# A nanobody against a bacterial acylphosphatase

The target is an acylphosphatase from Gammaproteobacteria, a small enzyme of a family that hydrolyses acyl phosphates. The nanobody's site lies mostly on helices, with an adjoining loop.

Target sequence: MKKIQVKVNGKVQGVWFRQSTKQVAQELGIVGYAHNLPDSSVDVVAIGEEESIRQLIHFLEKGPELALVTGITISDYHGAGFTSFTTD

Starting nanobody: QVQLQESGGGLVQAGGSLRLSCAASGNTKGIIISGWYRQAPGKEREFVAGIFRNGGTGYADSVKGRFTISRDNAKNTVYLQMNSLKPEDTAVYYCAVISLVRTPTRRLLSYWGQGTQVTVSS

Predicted complex (target, then binder):
């Protein structure tokens, strides 16, 4: 299991971006969340199999299909676990 | 491979209606998200409306209440009903999908149509 946190920058705070991230995560068997941050970015926490996490990262980087993503920042996640993938 | 073909664009007066169609062919079984995007001259491409495999929908604020996305699974076709059209809706409209495939490993792939022109005159 791989645990990451991703800060997604761009025109990304629309409900469609977070709901699309949730849909992709659910299809990949990933748990965590996608939440809007006060600075107009989105905080994505994802826990799952390494292959699934790679595909989620690829999805988040591509952005143009769903939103205007200008960049992402990835770090290790050290917090509590999850039973599902949620959005705010 | 998925191929997408948009149709239904054209010239319409403000306040009018159009229905766009996006027919998908090829390996469509893996499609998990379908959507409409548009690009006006000199502007960035923007999201218009989308529909998930499970039927959930979403809309850009600028079109909410005026546009409706729907899907006919038997025809592998997604529709965009555009009502109360404004000159600001003038753009090339693109259909796009995201597919999850497992050949040879699990991958997310995106596919885009060629676009259809919508022109709304005042």
């Amino acid at each position: 299991m791989k645990k990451i946190q991703v800060k997604v920058n761009g025109k990304v705070q629309g409900v469609w971006f977070r709901q699309s991230t949730k849909q992709v995560a659910q299809e990949l068997g990933i748990v965590g969340y996608a939440h809007n941050l006060p600075d107009s970015s989105v905080d994505v926490v994802a826990i799952g199999e390494e292959e699934s996490i790679r595909q989620l990262i690829h999805f988040l980087e591509k952005g143009p299909e769903l939103a205007l993503v200008t960049g992402i920042t990835i770090s290790d996640y050290h917090g509590a676990g999850f039973t599902s993938f949620t959005t705010d | 491979q998925v191929q997408l073909q948009e149709s239904g664009g054209g010239l319409v007066q403000a306040g009018g209606s159009l229905r766009l169609s996006c027919a998908a062919s090829g390996n469509t079984k893996g499609i998990i998200i379908s959507g409409w995007y548009r690009q006006a001259p000199g502007k960035e491409r923007e999201f218009v409306a989308g529909i998930f495999r499970n039927g959930g929908t979403g809309y850009a604020d600028s079109v909410k209440g005026r546009f409706t996305i729907s899907r006919d699974n038997a025809k592998n076709t997604v529709y965009l009903q555009m009502n109360s059209l404004k000159p600001e809706d003038t753009a090339v409209y693109y259909c796009a999908v995201i597919s999850l495939v497992r050949t040879p490993t699990r991958r997310l792939l995106s596919y885009w149509g060629q676009g259809t022109q919508v022109t709304v005159s005042s």

On the target, one helical stretch presents W16, Q19, S20, Q23, V24, E27 and L28, another presents E51, S52, Q55 and F59, and the loop adds E65 and L66. Numbering runs sequentially along each chain and follows no antibody scheme.

All structures and outcomes here come from computed predictions of the interface, not from measurements. Each mutant is made from, and compared with, the best design so far, called the working design.

## I to M at position 98, L to T at position 108

In the binder's CDR3 loop, I98 rests against target F59 and E65, while L108 contacts target Q55 and hydrogen bonds to it through the backbone. With these swaps, the modelled complex seems far more loosely bound. No reliable pose emerges, so contacts cannot explain the loss, and both swaps are dropped.

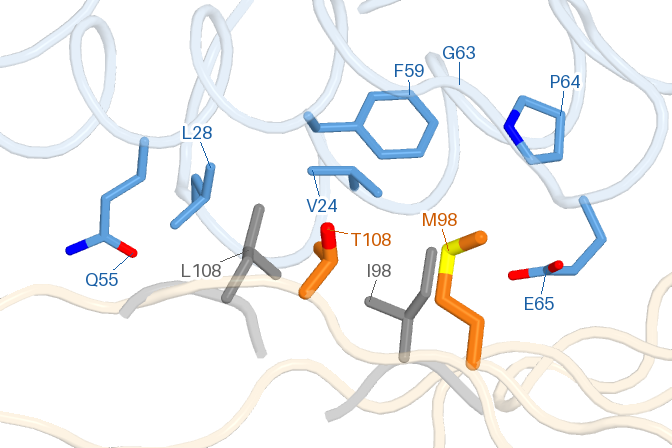
The swaps I to M at position 98 and L to T at position 108, with old side chains gray, new ones orange, and target residues, including Q55, F59 and E65, blue. These views use one predicted model apiece and draw its polar contacts as dashes; the discussion ignores those that don't recur across predictions.

## F to N at position 52, R to N at position 53

In CDR2, binder F52 lies across target W16, Q19, S20 and Q23, and binder R53 forms a salt bridge with target E27. The pair of asparagines is predicted to hurt binding and is not kept. Binder N52 only grazes target W16 and Q19, and N53 hardly reaches target Q23. Lost packing, the lost charge pair, or both could be responsible.

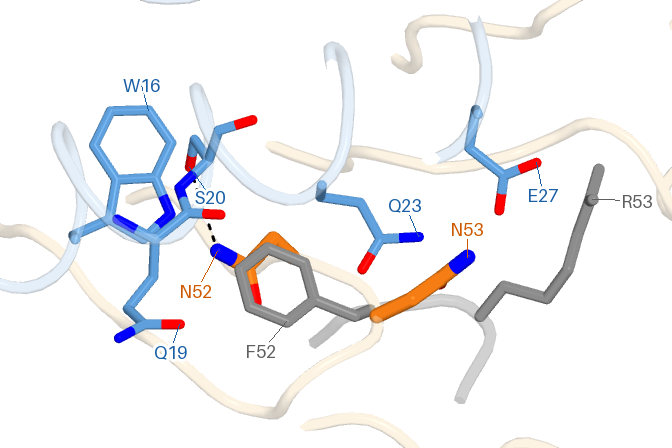
The swaps F to N at position 52 and R to N at position 53, beside target W16, Q19, Q23 and E27.

## F to P at position 52, R to E at position 53

Again the swaps replace the ring covering the target helix and the partner of target E27. One would expect this mutant to bind more weakly than the working design, which stands. Proline retains target Q19 and Q23 but loses W16 and S20, while glutamate brings a like charge close to target E27. Repulsion and reduced packing probably outweigh a new backbone hydrogen bond from binder N54 to target Q23.

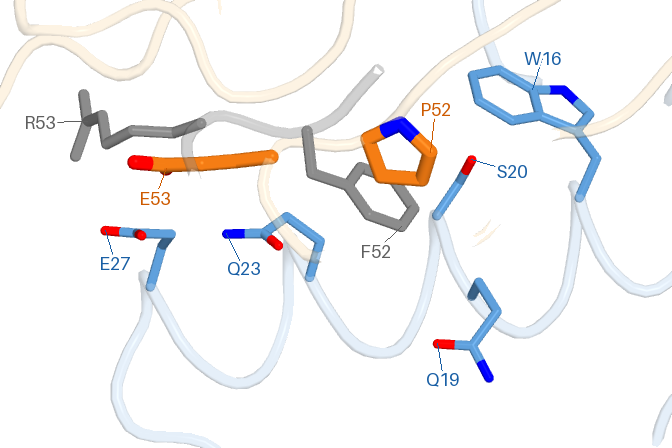
The swaps F to P at position 52 and R to E at position 53, beside target Q19, Q23 and E27.

## G to R at position 50, I to V at position 51

Binder G50 and I51, in CDR2, make only glancing contact with target W16. The double swap severely compromises predicted affinity and is discarded. The mutant cannot be placed reliably on the target. Arginine may not fit where glycine sits, though its effect is not separated from valine's.

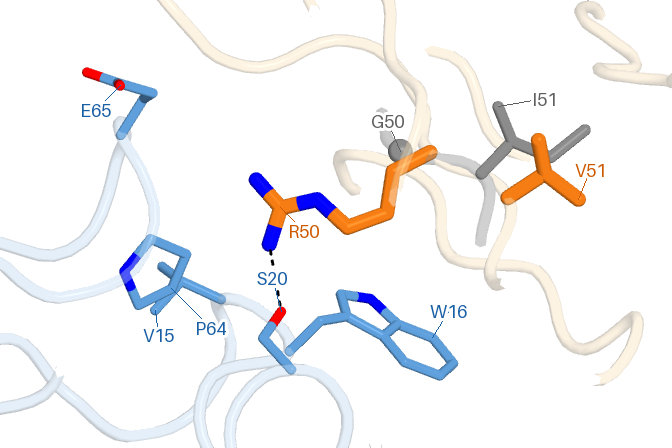
The swaps G to R at position 50 and I to V at position 51, near target W16, P64 and E65.

## S to L at position 34, S to Y at position 110

Binder S34, in CDR1, brushes target W16, and binder S110, in CDR3, hydrogen bonds to target E65. In predicted binding, this mutant is about level with the working design, which stays. Leucine finds no lasting partner, and tyrosine leans on target H58 and K62 instead of E65. The new packing may offset the lost bond, or that bond may matter little.

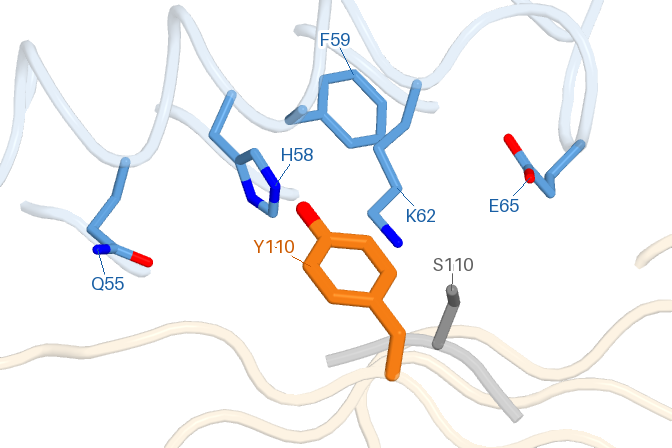
The swap S to Y at position 110, with target H58, K62 and E65.

## I to S at position 33

Binder I33, in CDR1, sits against target W16 and S20. Compared with the working design, the mutant's computed binding is judged worse, so isoleucine stays. Serine keeps only the contact with target W16, and binder Y37 loses its hydrogen bond to the backbone of target E65. A small polar side chain probably covers this patch too thinly.

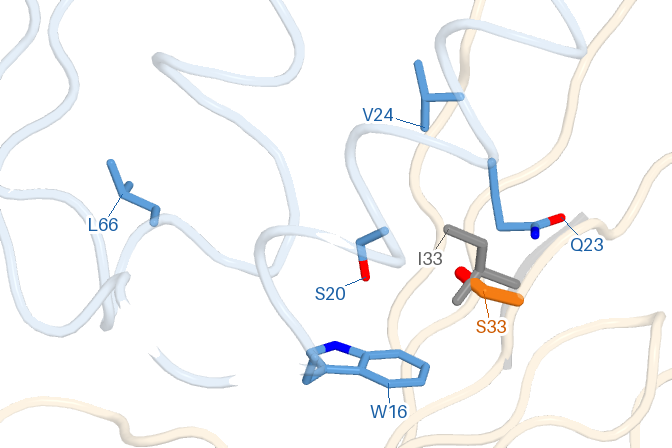
The swap I to S at position 33, with target W16, S20 and V24.

## F to L at position 52, S to T at position 110

Binder F52 spans target W16, Q19, S20 and Q23, while binder S110 hydrogen bonds to target E65. With these swaps, the modelled complex seems more tightly bound, and the mutant becomes the working design.

Leucine keeps all of the ring's partners, whereas threonine has no persistent contact. Binder I33 now reaches target F59 and binder N54 gains a backbone hydrogen bond to target Q23, although binder Y37 lets go of target E65. The smaller hydrophobe may let CDR1 and CDR2 settle closer, but neither swap is tested alone.

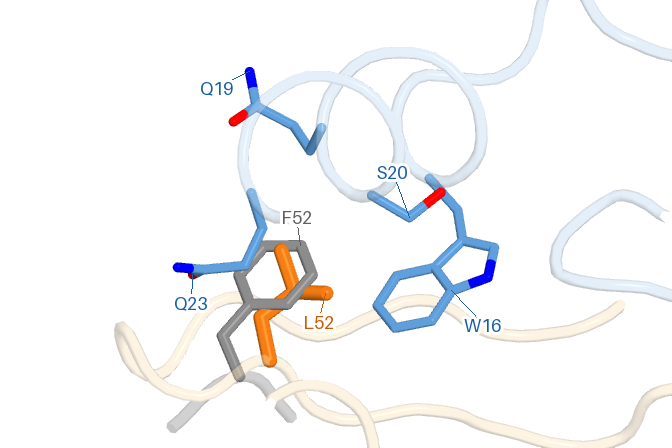
The swap F to L at position 52, with target W16, Q19, S20 and Q23.

## I to W at position 33, T to F at position 57

Binder I33 now touches target W16, S20 and F59, while T57, in CDR2, skims target W16. One would expect this mutant to bind far more weakly, and it is set aside. Tryptophan meets target W16 and P64 but loses S20 and F59, and phenylalanine remains at the fringe. The bulky indole plausibly fits poorly, although the second swap may contribute.

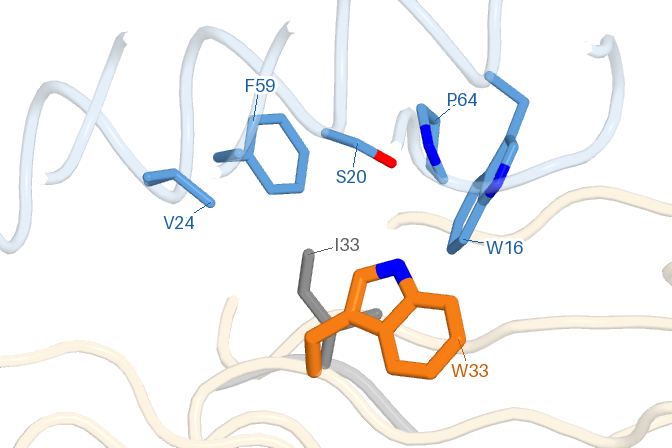
The swap I to W at position 33, with target W16, S20, F59 and P64.

## R to L at position 53, L to Y at position 108

Binder R53 pairs with target E27, and binder L108 holds target Q55 through packing and a backbone hydrogen bond. Together the swaps sharply reduce predicted affinity, and neither is kept. Leucine lies against target Q23 with no salt bridge, while tyrosine turns to target H58 and F59. The new packing apparently cannot repay the lost polar interactions.

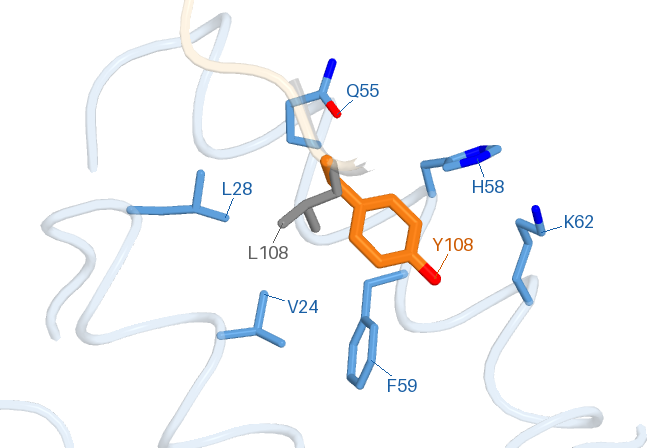
The swap L to Y at position 108, with target Q55, H58 and F59.

## R to H at position 53

Here binder R53, the salt bridge partner of target E27, changes alone. The mutant is predicted to be a weaker binder than the working design and is dropped. Histidine scarcely reaches target Q23 and E27, and binder N54 loses its backbone bond to target Q23. Shorter and mostly uncharged at neutral pH, histidine is probably a poor partner for this carboxylate.

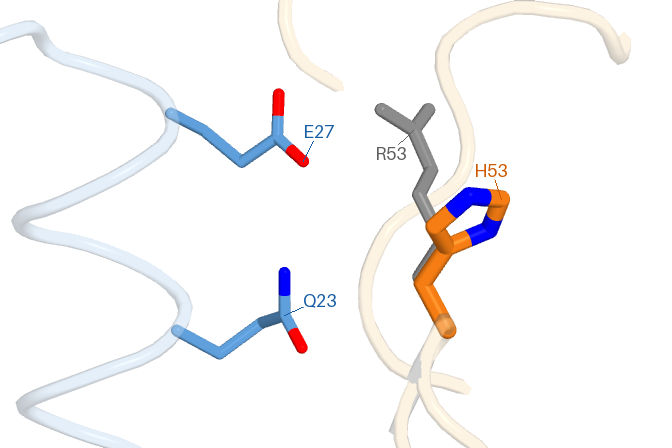
The swap R to H at position 53, with target Q23 and E27.

## T to L at position 57

Binder T57 lies just within reach of target W16. The mutant's computed binding is judged about equivalent, and threonine stays. Leucine makes the same marginal contact, which suggests that this position is too peripheral for added hydrophobic surface to count.

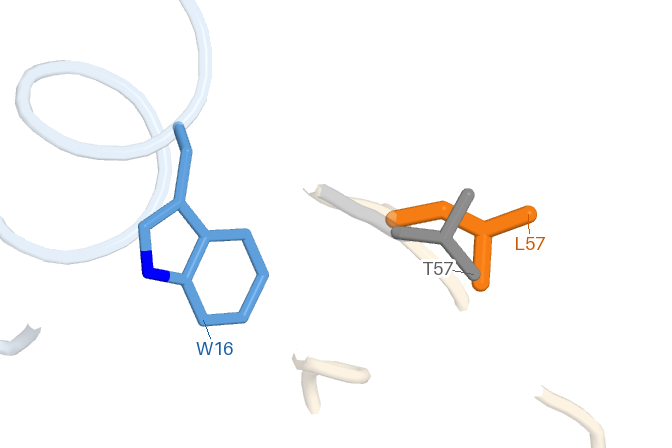
The swap T to L at position 57, near target W16.

## R to K at position 53, R to P at position 106

Binder R53 pairs with target E27. In CDR3, R106 lies against target L28, hydrogen bonds to that residue's backbone and to target S52, and forms a salt bridge with target E49. With both swaps, the modelled complex seems more tightly bound, and both enter the working design.

Lysine preserves the bridge to target E27. Proline gives up arginine's polar bonds and nestles against target L28, E51 and S52. Its ring may stiffen CDR3 in a suitable shape, lowering the cost of ordering the loop, though the gain cannot be assigned to either swap.

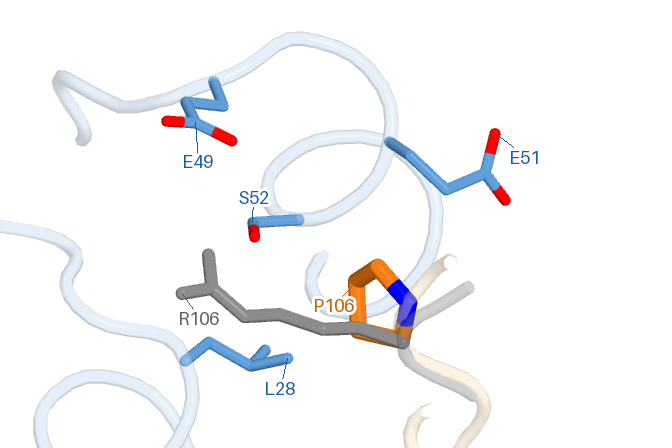
The swap R to P at position 106, with target L28, E49, E51 and S52.

## R to E at position 107

Binder R107, in CDR3, only brushes target Q55. Reversing its charge is predicted to leave binding much the same, and the working design is unchanged. Glutamate touches target Q55 just as lightly, so the side chain probably faces mostly solvent.

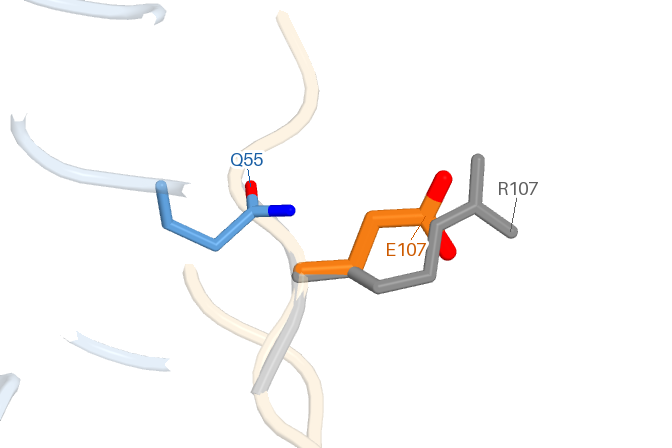
The swap R to E at position 107, near target Q55.

## R to K at position 102

Binder R102, also in CDR3, hovers at the edge of target E27 and L28. One would expect the lysine mutant to bind about as tightly, and it is not carried forward. Lysine grazes target E27, while binder P106 loses contact with target L28 at no evident cost. Neither cation forms a salt bridge here, which may explain the indifference.

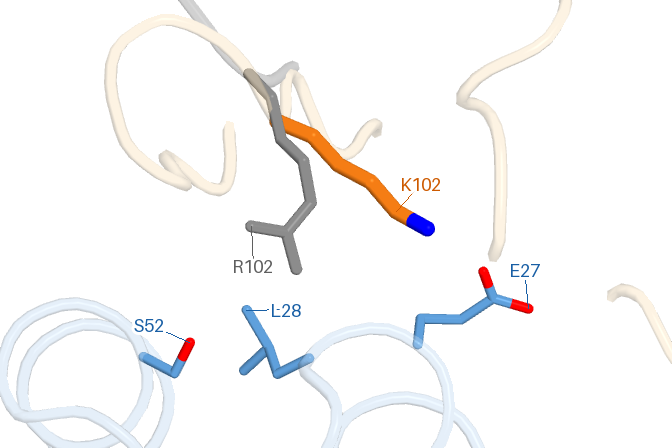
The swap R to K at position 102, near target E27 and L28.

## I to Q at position 98, L to F at position 100

In CDR3, binder I98 contacts target F59, and binder L100 covers target E27 and L28. The swaps greatly compromise predicted affinity and are rejected. Glutamine leaves target F59 for P64 and E65, hydrogen bonding to the latter's backbone. Phenylalanine meets target V24 and L28, and binder P106 loses target L28 and E51. Polarity at one position, bulk at the other, or both may unseat the loop.

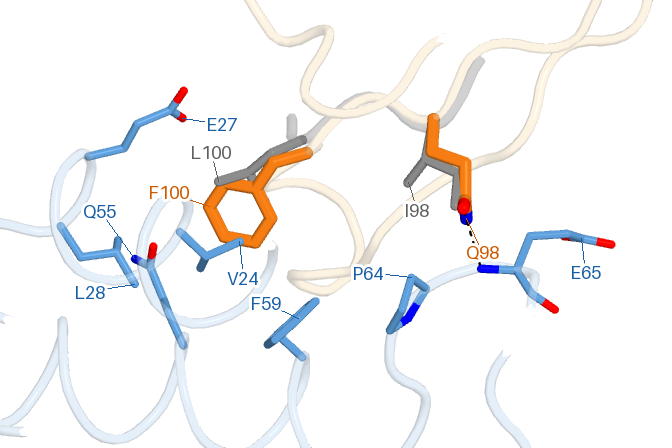
The swaps I to Q at position 98 and L to F at position 100, with the old binder overlaid on the new pose near target V24, L28, F59 and E65.

## G to D at position 50, L to E at position 108

Binder G50 lies at the margin of target W16, and binder L108 rests on target Q55, bonding to it through the backbone. This mutant is predicted to be a far weaker binder and is discarded. No dependable pose is available to explain why. Either carboxylate could be costly to bury, particularly against a site that already carries several glutamates.

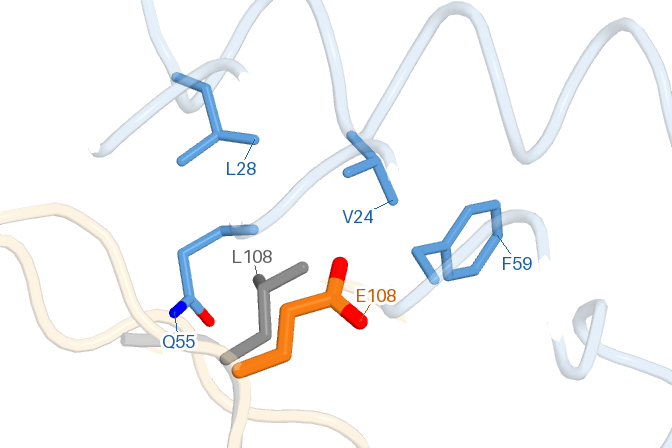
The swap L to E at position 108, with the mutant overlaid on the earlier design's pose near target V24, L28, Q55 and F59.

## I to F at position 33

Binder I33 fits among target W16, S20 and F59. Against the working design, the mutant's computed binding is judged worse, and isoleucine remains. Phenylalanine keeps only target W16, and binder P106 slips from target L28 and S52. Since serine also fares worse, as does the mutant containing tryptophan, this position seems to depend on shape as well as hydrophobicity.

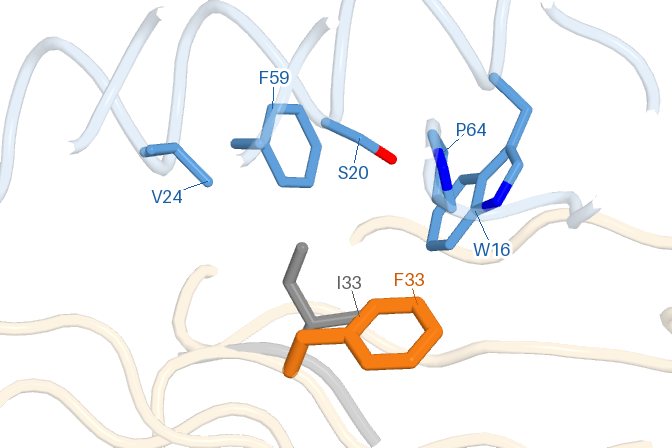
The swap I to F at position 33, with target W16, S20 and F59.

## I to L at position 98

Binder I98 leans on target F59. With leucine, the modelled complex seems more tightly bound, and the mutant becomes the working design.

Leucine keeps the same partner, and the changes appear elsewhere. Binder I32 gains target Q23, framework Y37 hydrogen bonds to target E65, and framework F47 moves from target W16 to L66, while binder N54 loses a hydrogen bond to target Q23. Moving the side chain's branch point outward may let the whole binding face seat better.

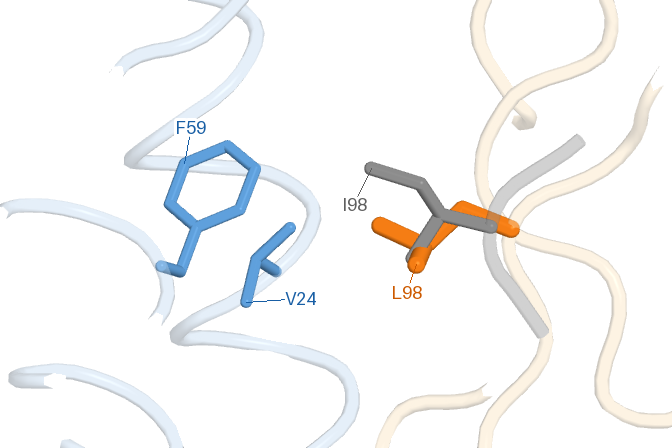
The swap I to L at position 98, with target V24 and F59.

## R to H at position 102

Binder R102 has only faint contact with target E27 and L28. Histidine is predicted to make little difference to binding and is not adopted. It has no lasting partner, although binder T105 gains contact with target E51. As with lysine, the result suggests a peripheral position.

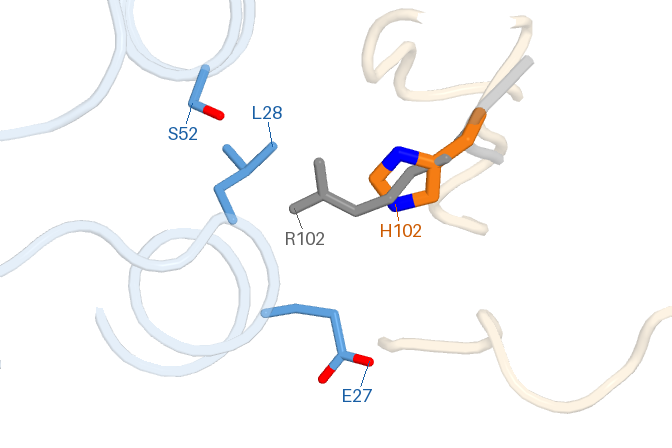
The swap R to H at position 102, near target E27, L28 and S52.

## The resulting design

The best design overall carries F to L at position 52, R to K at position 53, I to L at position 98, R to P at position 106 and S to T at position 110. Its predicted binding is far better than that of the starting nanobody, and its interface is modelled with confidence.

Final sequence: QVQLQESGGGLVQAGGSLRLSCAASGNTKGIIISGWYRQAPGKEREFVAGILKNGGTGYADSVKGRFTISRDNAKNTVYLQMNSLKPEDTAVYYCAVLSLVRTPTPRLLTYWGQGTQVTVSS

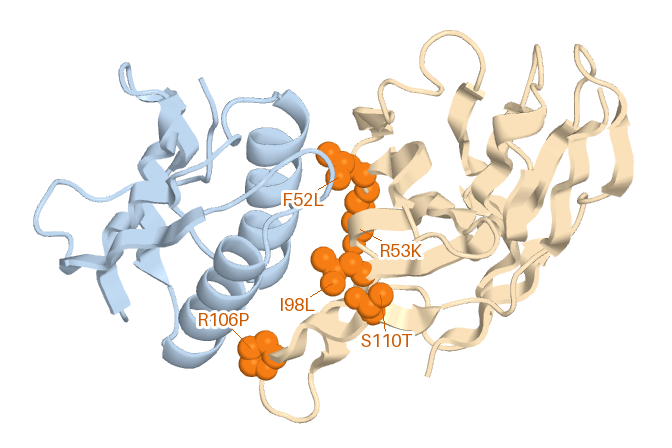
The whole final complex, with the target pale blue, the binder pale orange and side chains that differ from the start as orange spheres.

## What this target wants from a binder

The predictions favor medium-sized aliphatic side chains across the helices: binder I33 against target W16, L52 along the target helix from W16 to Q23, and L98 against target F59. Binder I32, L100 and L108 extend this cover around target V24, E27 and L28. Fine shape matters, since even isoleucine and leucine differ at position 98.

Around that core, they favor a long, positively charged side chain at position 53 to pair with target E27. The best design also has backbone hydrogen bonds from binder N54 to target Q23 and from binder L108 to target Q55. Binder P106, favored together with K53, meets target E51 and S52, while framework Y37 and F47 engage the target loop.

The predictions argue against serine or aromatic rings at position 33, and against losing the positive charge at 53. Mutants with charged residues at 50, asparagine or proline at 52, methionine or glutamine at 98, or replacements for leucine at 100 or 108 also fare poorly, though all of that evidence comes from paired swaps. Positions 34, 57, 102, 107 and 110 each tolerate some change, so a design has more freedom there, provided it preserves the aliphatic core and the charge pair with target E27.